# Substitutions in an antibody Fv against a PqqD family protein

The target was a bacterial HPr-rel-A system PqqD family protein, or possibly one domain of it: MTTRIKDLAVSDNGFVFDPYSGSSFTTNAVGLHIIRRLQANASRSAILQSLDERFEGLTETLDRDLDDFLLVLRQQKLVDPDFRL

The starting Fv, numbered sequentially along each chain, was: VH: QITLKESGPTLVKPTQTLTLTCTVSGFSLTSFGVNWIRQPPGKALEWLGVIWQEGSKDYNAAFMSRLTITKDNSKNQVVLTMNNMDPVDTATYYCARGLHPLVHLGLAYWGQGTLVTVSS VL: DIQMTQSPSSLSASVGDRVTITCKASQDIFKFLAWYQQKPGKAPKLLIYDASTRHTGVPDRFSGSGYGTDFTFTISSLQPEDIATYFCQQLFGFPFTFGQGTKLEIK

The two are predicted to dock like this:
Amino acid sequence: MTTRIKDLAVSDNGFVFDPYSGSSFTTNAVGLHIIRRLQANASRSAILQSLDERFEGLTETLDRDLDDFLLVLRQQKLVDPDFRL
Amino acid sequence: QITLKESGPTLVKPTQTLTLTCTVSGFSLTSFGVNWIRQPPGKALEWLGVIWQEGSKDYNAAFMSRLTITKDNSKNQVVLTMNNMDPVDTATYYCARGLHPLVHLGLAYWGQGTLVTVSS
Amino acid sequence: DIQMTQSPSSLSASVGDRVTITCKASQDIFKFLAWYQQKPGKAPKLLIYDASTRHTGVPDRFSGSGYGTDFTFTISSLQPEDIATYFCQQLFGFPFTFGQGTKLEIK
């Protein structure tokens, strides 16, 4: 099921755990920010805006970083293969 | 082609400050963090710290009082500064990049390393 | 800090032998462990990440397993080019500590 993002256990140190599948990963501050905004149902533009506001110096690569993270989520089967923001 | 290359002095006197530069190519410092690791001759690797793509840093607490990592995104350079060098700091110093921009999967790309000798 | 303890410190084996190296974490690190090969005068080479996933281009004879605190790295059939020092590294929490290494020799 592609919408299990809200069910993910996410810690402040960047540990992410899916209690249903047992899948997990650890991520840096940028990845942590993205997963929490996704849990809050933020739109793509809202995520990009909040990344730009919070993490100065990332403006030119923000779209790519978000797409790379969404690819991780697809690879972990936490979203559908064709999920889009 | 992803490359990292360490440069700087190979001989430093005790109490002096070491400055090493890691020059990167094939990826953007705005997308990946860069780690510094050292290895004393014949001994284990020691993780020193990382500067992340957004500029935040995580340091090994054992070195935190004398270690600073900075970067210049436009020059593709990451700089390690370590104060008050001692002969026990003699080691090969490496910069390295993780496999993934966000997820911690291990260090897939390493510079060739530079030996720094601390001696009178 | 999370301590990583490798066993054995050194190992001598014949070509064709199965070689096993272990790494023990001082606390639960789940799957967040990598294995590296380092040849003299060279930087480490990433072999395994997430305890058991081979990095691209790593031969099938190299494998890893484990979860929690106890991890195992195996070379199924030792080759002459496998002479190296092998390290584990935990990537669960800072500092991202390494094991002290296992020096592998061919007898």

All the structures and outcomes that follow were predicted by a model, and none was measured in an experiment.

## Light-chain Leu91His

We began in CDR-L3, where the backbone of light-chain Leu91 hydrogen-bonded to target Thr26. Substituting histidine was predicted to be harmful, and the starting design remained the running best. The mutant could not be placed reliably on the target, so no contacts explained the result.

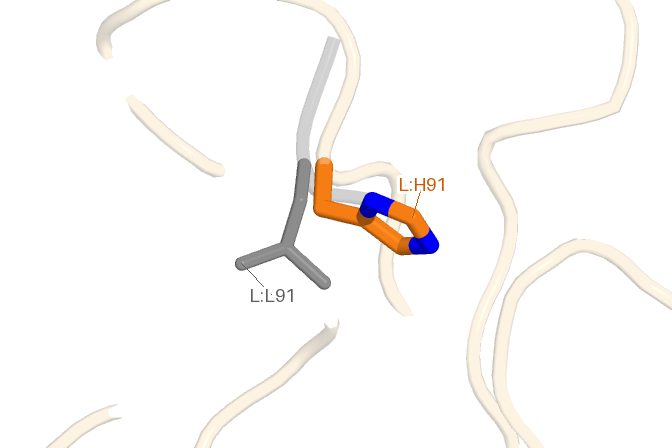
Light-chain Leu91His, with the old side chain gray and the new one orange; target residues, blue in the close-ups, were too distant to be drawn here. Each close-up shows one of several predicted models, with close polar atoms joined by dashes; a bond that most other predictions lack is treated as absent in the text.

## Heavy-chain Leu102Phe

Heavy-chain Leu102, in CDR-H3, used its backbone to hydrogen-bond with target Thr27 and Asn28, and rested against Val30, Gly31 and Phe69. Phenylalanine here was predicted to be helpful, and this mutant became the running best.

The new residue kept the backbone bonds and lay against target Asn28, Val30, Asp65 and Phe69. Heavy-chain Ser31 switched its hydrogen bond from target Arg64 to Asp65, while heavy-chain Gln53 and Glu54 left target Leu58. The loop may have settled better, though not necessarily because of the added bulk.

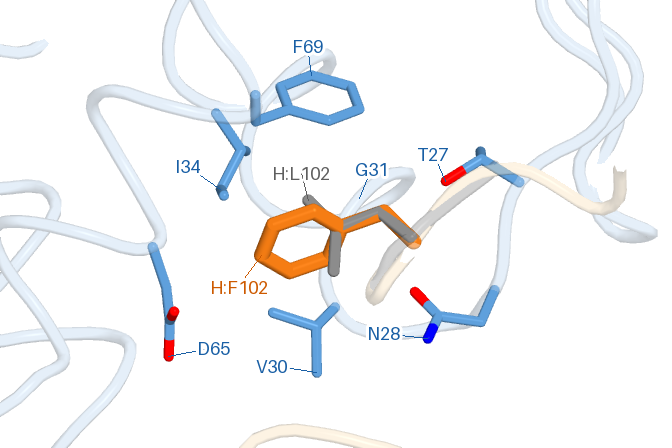
Heavy-chain Leu102Phe among target Thr27, Asn28, Val30, Gly31, Ile34, Asp65 and Phe69.

## Heavy-chain Phe102Thr

Next, small, polar threonine replaced that heavy-chain phenylalanine, which touched target Asn28, Val30, Asp65 and Phe69. The substitution was predicted to be harmless, with no clear gain, so Phe102 stayed.

Threonine preserved the backbone bonds and met target Asn28, Val30 and Gly31 without reaching Asp65 or Phe69. Apparently the position did not require a ring.

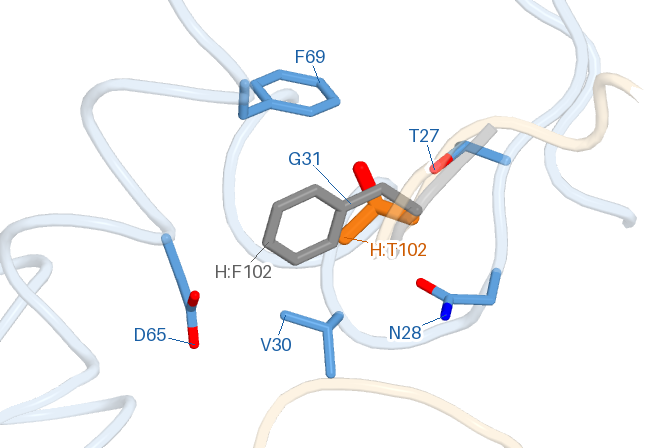
Heavy-chain Phe102Thr with target Thr27, Asn28, Val30, Gly31, Asp65 and Phe69.

## Heavy-chain Glu54Asp

In CDR-H2, heavy-chain Glu54 leaned on target Val30 and Phe55. Aspartate, with the same charge and one less methylene, was predicted to be harmful and was dropped. No trustworthy arrangement of the complex emerged, so side-chain length could only be suspected as the cause.

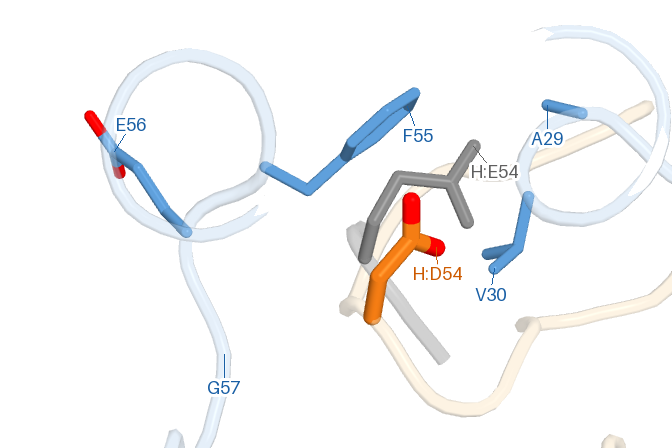
Heavy-chain Glu54Asp near target Ala29, Val30, Phe55, Glu56 and Gly57.

## Heavy-chain Pro101Tyr

Back in CDR-H3, tyrosine replaced heavy-chain Pro101, whose backbone hydrogen-bonded to target Asn28. The prediction was that this would be harmful, and proline stayed. How the mutant sat on the target was uncertain, but proline restricts the backbone and may have helped shape this loop.

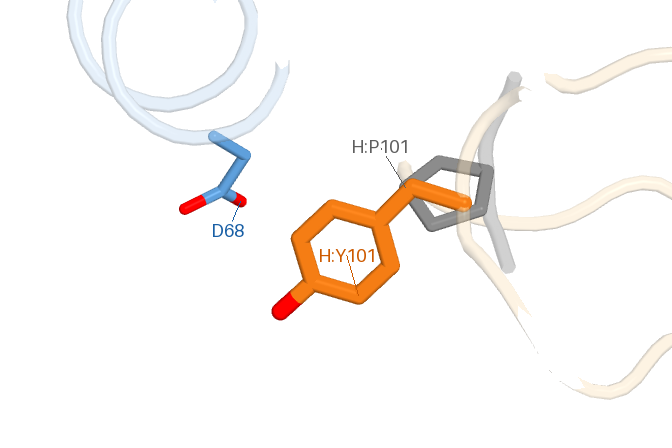
Heavy-chain Pro101Tyr beside target Asp68.

## Light-chain Phe32Gln

Light-chain Phe32, in CDR-L1, lay across the target's strands, touching Phe15, Ser24, Phe25 and Thr26. Exchanging it for glutamine was predicted to be helpful, and Gln32 joined heavy-chain Phe102 in the running best.

Glutamine stayed against target Phe25 and formed a hydrogen bond to Ser24. An amide plausibly suited this partly polar surface better than a ring. In the heavy chain, His100 and Val103 gained contact with target Phe69, Gln53 regained target Leu58, and Ser31 lost its bond to target Asp65, so the effect may not have been purely local.

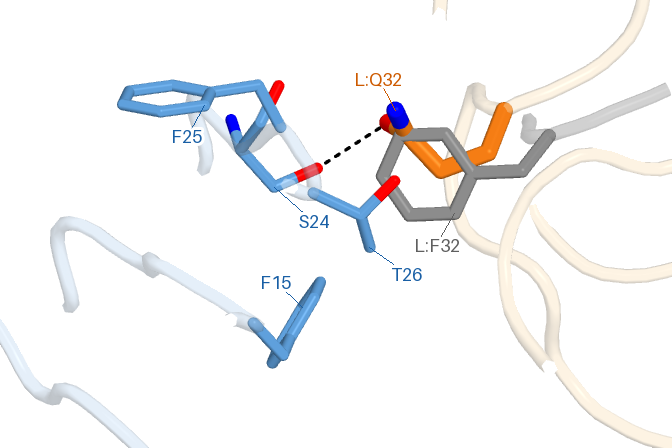
Light-chain Phe32Gln against target Phe15, Ser24, Phe25 and Thr26.

## Heavy-chain Phe102His

By now heavy-chain Phe102 touched target Asn28, Val30, Gly31, Ile34, Asp65 and Phe69. What about a polar ring in its place? Histidine was predicted to be harmful, and phenylalanine was retained.

Histidine kept the backbone bonds and added hydrogen bonds to target Asn28 and Asp65, but lost Gly31, Ile34 and Phe69. Heavy-chain Ser31 and Gln53 also lost their bonds to target Thr61 and Asn28, respectively. Since threonine had been tolerated earlier, polarity alone seemed an unlikely cause; perhaps histidine's particular bonds disturbed its neighbors.

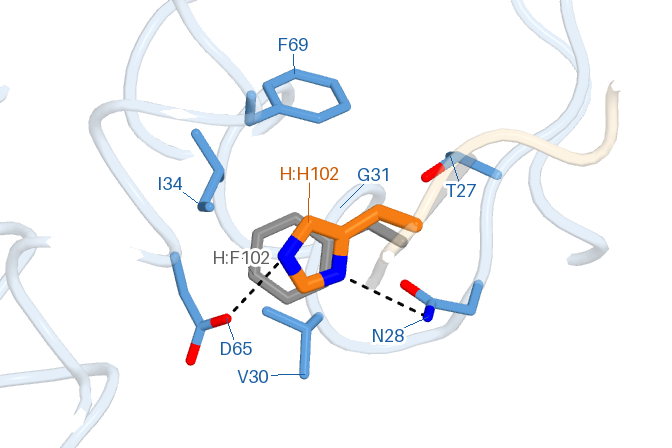
Heavy-chain Phe102His amid target Thr27, Asn28, Val30, Gly31, Ile34, Asp65 and Phe69.

## Heavy-chain Glu54Asp with light-chain Gln32 present

Heavy-chain Glu54 now contacted only target Phe55, and it was shortened to aspartate in this new setting. Again the substitution was predicted to be harmful, leaving the running best unchanged.

Aspartate still touched target Phe55, and the only loss was between light-chain Gln32 and target Phe25. The local contacts did not explain the penalty.

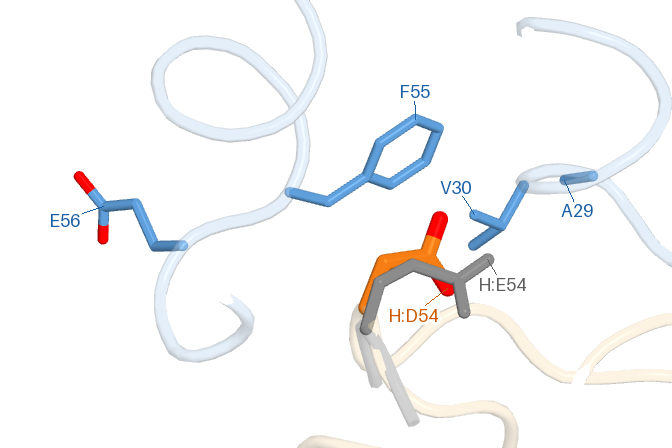
Heavy-chain Glu54Asp with target Ala29, Val30, Phe55 and Glu56.

## Heavy-chain His100Tyr

Heavy-chain His100, in CDR-H3, sat against Phe69 and Val72 on a target helix. The larger tyrosine was predicted to be harmful and was not carried forward.

It kept target Val72 and hydrogen-bonded to Gln75, but left Phe69. Among other shifts, heavy-chain Pro101 lost its bond to target Asn28, and heavy-chain His104 no longer lay against that residue. The bigger ring may have displaced the loop without enough compensation.

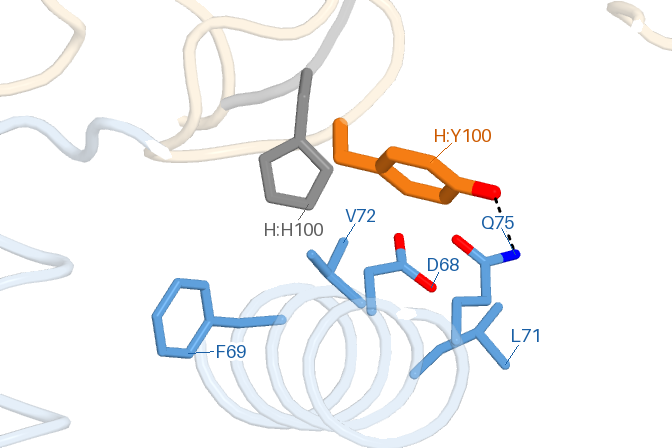
Heavy-chain His100Tyr alongside target Asp68, Phe69, Leu71, Val72 and Gln75.

## Light-chain Phe30Val

In CDR-L1, light-chain Phe30 met the rings of target Phe15 and Phe17. Cutting it down to valine was predicted to be severely harmful, so phenylalanine stayed.

Valine still touched target Phe15 but no longer Phe17. Being hydrophobic was apparently not enough: this aromatic patch probably called for the reach and flat face of a ring.

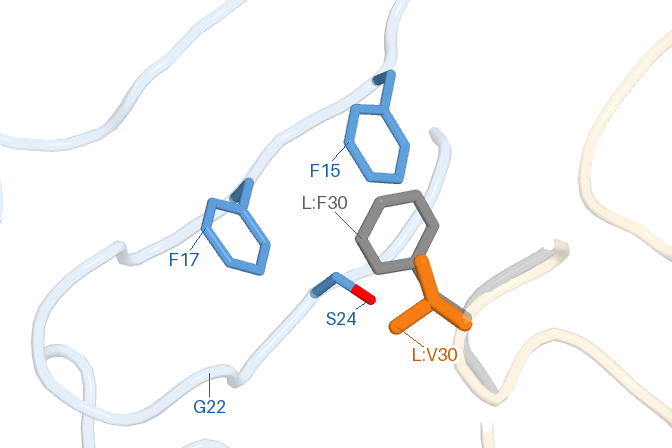
Light-chain Phe30Val with target Phe15, Phe17, Gly22 and Ser24.

## Heavy-chain Thr30Tyr

Heavy-chain Thr30, in CDR-H1, touched Gly57 in a target loop and hydrogen-bonded to its backbone. A tyrosine substitution was predicted to be harmless but no advance, and threonine remained.

Tyrosine gave up the bond and rested on target Gly57 and Thr59, while heavy-chain Ser31 gained a bond to target Asp65. These changes may have roughly cancelled.

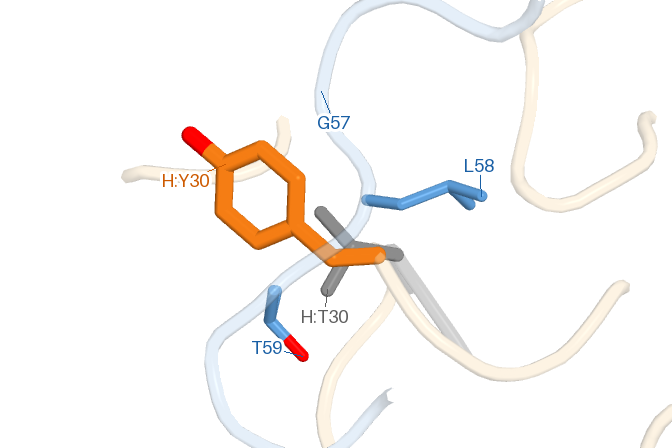
Heavy-chain Thr30Tyr next to target Gly57, Leu58 and Thr59.

## Heavy-chain His104Phe

Heavy-chain His104, in CDR-H3, paired backbone to backbone with target Thr26, lay along Thr26, Thr27 and Asn28, and hydrogen-bonded to the Thr27 backbone. Its replacement by phenylalanine was predicted to be helpful and entered the running best.

Phenylalanine kept the pairing and packing without the bond to target Thr27. Target Thr26 gained a hydrogen bond from light-chain Gln32 and lost the one from light-chain Leu91. Heavy-chain His100 bonded to the backbone of target Asp68, and light-chain Phe30 reached target Ser24. The nonpolar ring may have let both chains settle more closely.

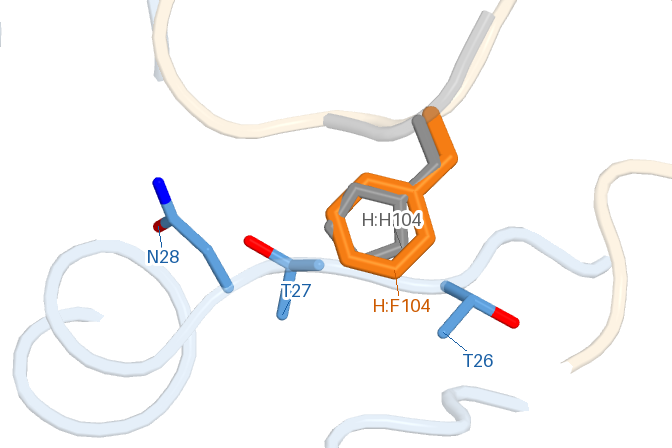
Heavy-chain His104Phe along target Thr26, Thr27 and Asn28.

## Heavy-chain His100Arg

Arginine then replaced heavy-chain His100, which held the backbone of target Asp68 and touched Phe69 and Val72. The change was predicted to be harmless, about level with the running best, which kept histidine.

Like tyrosine, arginine kept target Val72, bonded to Gln75, left Phe69 and cost heavy-chain Pro101 its bond to target Asn28. But it also formed a salt bridge with target Asp68, which may have offset those losses.

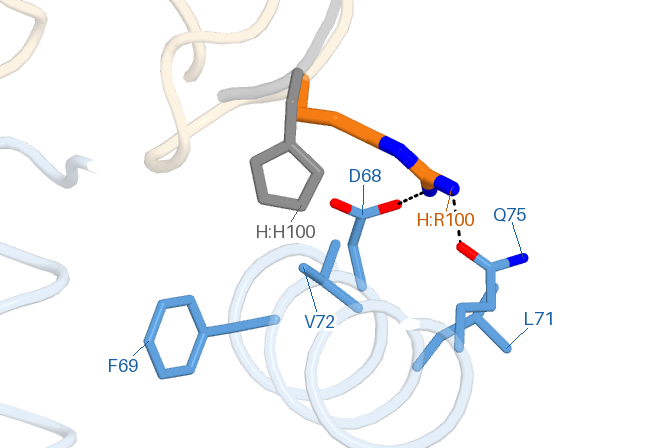
Heavy-chain His100Arg with target Asp68, Phe69, Leu71, Val72 and Gln75.

## Heavy-chain Glu54Asp with heavy-chain Phe104 present

At this stage heavy-chain Glu54 touched both Phe55 and Leu58 of the target. Once more, aspartate was predicted to be harmful and was set aside.

It kept target Phe55 and lost Leu58. Shorter reach was a plausible cause, although Leu58 could not be the whole story, because glutamate had also been favored without that contact.

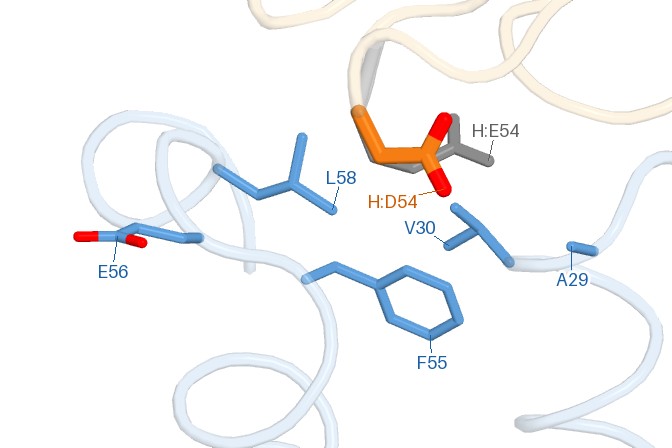
Heavy-chain Glu54Asp near target Ala29, Val30, Phe55, Glu56 and Leu58.

## Heavy-chain Phe104Pro

Heavy-chain Phe104 lay along target Thr26, Thr27 and Asn28, its backbone paired with that of Thr26. Proline here was predicted to be very harmful, and the running best stood.

The mutant yielded no dependable complex. Proline lacks an amide hydrogen and constrains the chain, so it probably disrupted the backbone pairing that histidine and phenylalanine had shared.

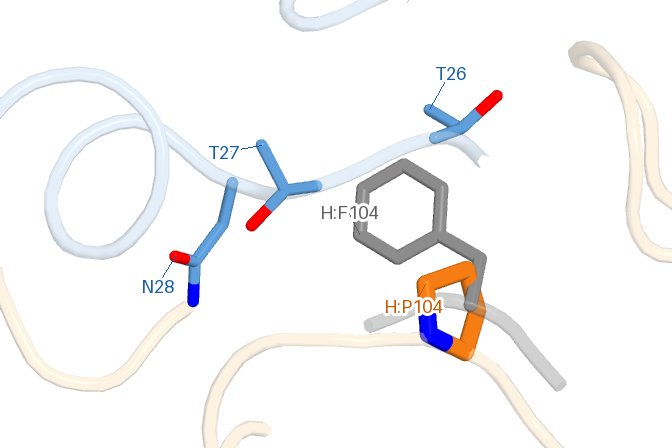
Heavy-chain Phe104Pro beside target Thr26, Thr27 and Asn28.

## Heavy-chain Trp52Glu

In CDR-H2, heavy-chain Trp52 rested against target Asn28. Swapping this large ring for a charged glutamate was predicted to be harmless, though without benefit, so tryptophan stayed.

Glutamate hydrogen-bonded to target Asn28, while some packing was lost elsewhere, including that of heavy-chain Val103 against target Val72. The asparagine seemed to accept either a ring or a polar partner.

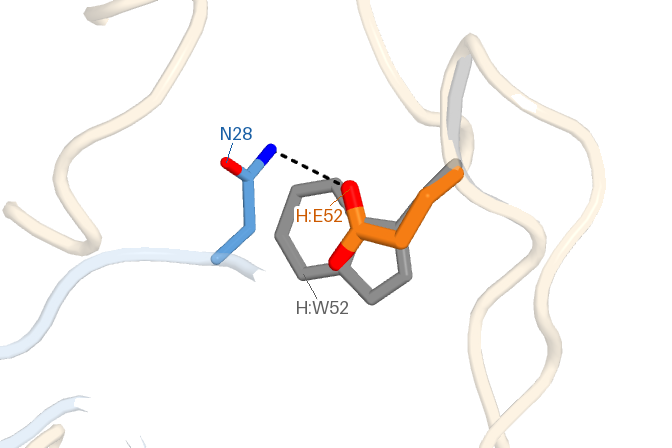
Heavy-chain Trp52Glu with target Asn28.

## Light-chain Lys31Ser

Light-chain Lys31, in CDR-L1, hydrogen-bonded to the backbone of target Ser24. Shortening it to serine was predicted to be harmless, and the running best did not change. Serine only grazed target Ser24, suggesting that the lysine's bond had contributed little.

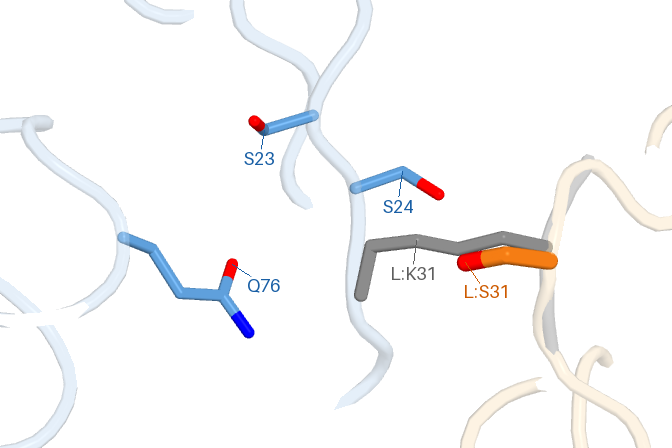
Light-chain Lys31Ser near target Ser23, Ser24 and Gln76.

## Light-chain Phe92Asn

Light-chain Phe92, in CDR-L3, touched target Phe15, and its backbone hydrogen-bonded to target Thr26. Asparagine was predicted to be harmless but no better, and was not adopted.

The backbone bond survived, the contact with target Phe15 disappeared, and heavy-chain Pro101 gained contact with target Asp65. This ring appeared dispensable.

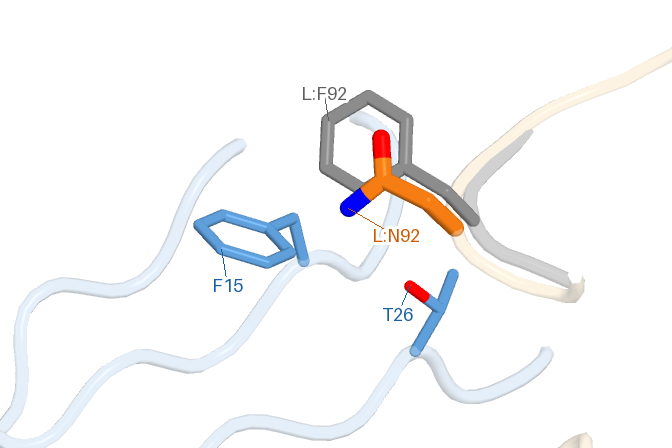
Light-chain Phe92Asn with target Phe15 and Thr26.

## Heavy-chain Leu102Phe and His104Phe with light-chain Phe32Gln

The overall best design carried these three substitutions, which together were predicted to be very helpful relative to the start.

Its sequence was: VH: QITLKESGPTLVKPTQTLTLTCTVSGFSLTSFGVNWIRQPPGKALEWLGVIWQEGSKDYNAAFMSRLTITKDNSKNQVVLTMNNMDPVDTATYYCARGLHPFVFLGLAYWGQGTLVTVSS VL: DIQMTQSPSSLSASVGDRVTITCKASQDIFKQLAWYQQKPGKAPKLLIYDASTRHTGVPDRFSGSGYGTDFTFTISSLQPEDIATYFCQQLFGFPFTFGQGTKLEIK

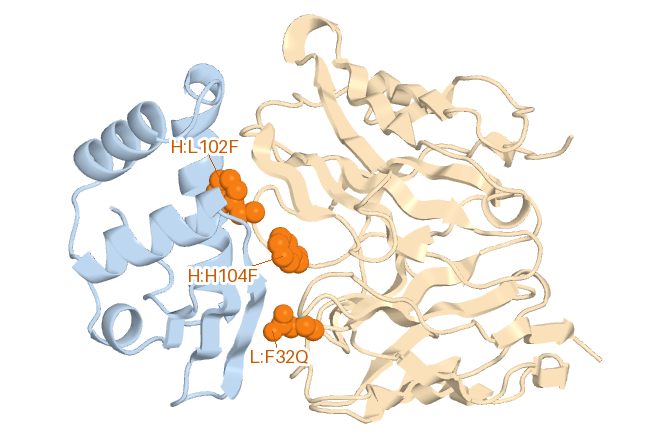
The whole final complex, with the target pale blue, the binder pale orange, and heavy-chain Phe102 and Phe104 and light-chain Gln32 as orange spheres.

So what did this target want? The predictions favored a CDR-H3 whose backbone bonded to target Thr26, Thr27 and Asn28, with proline at heavy-chain 101 and phenylalanine at 104. At heavy-chain 102 they preferred phenylalanine to leucine or histidine, with threonine about as good when tried. Heavy-chain 100, facing target Asp68 and Val72, accepted histidine or arginine.

Over the target's strands, they favored an aromatic ring at light-chain 30 against target Phe15 and Phe17, and a hydrogen-bonding glutamine at light-chain 32 beside target Ser24 and Thr26. Near target Phe55, heavy-chain 54 consistently did better as glutamate. Heavy-chain 30 and 52 and light-chain 31 and 92 each tolerated the one alternative tried.

The predictions argued most strongly against proline at heavy-chain 104 and valine at light-chain 30. They also disfavored tyrosine at heavy-chain 100 or 101, aspartate at heavy-chain 54, and histidine at heavy-chain 102 or light-chain 91.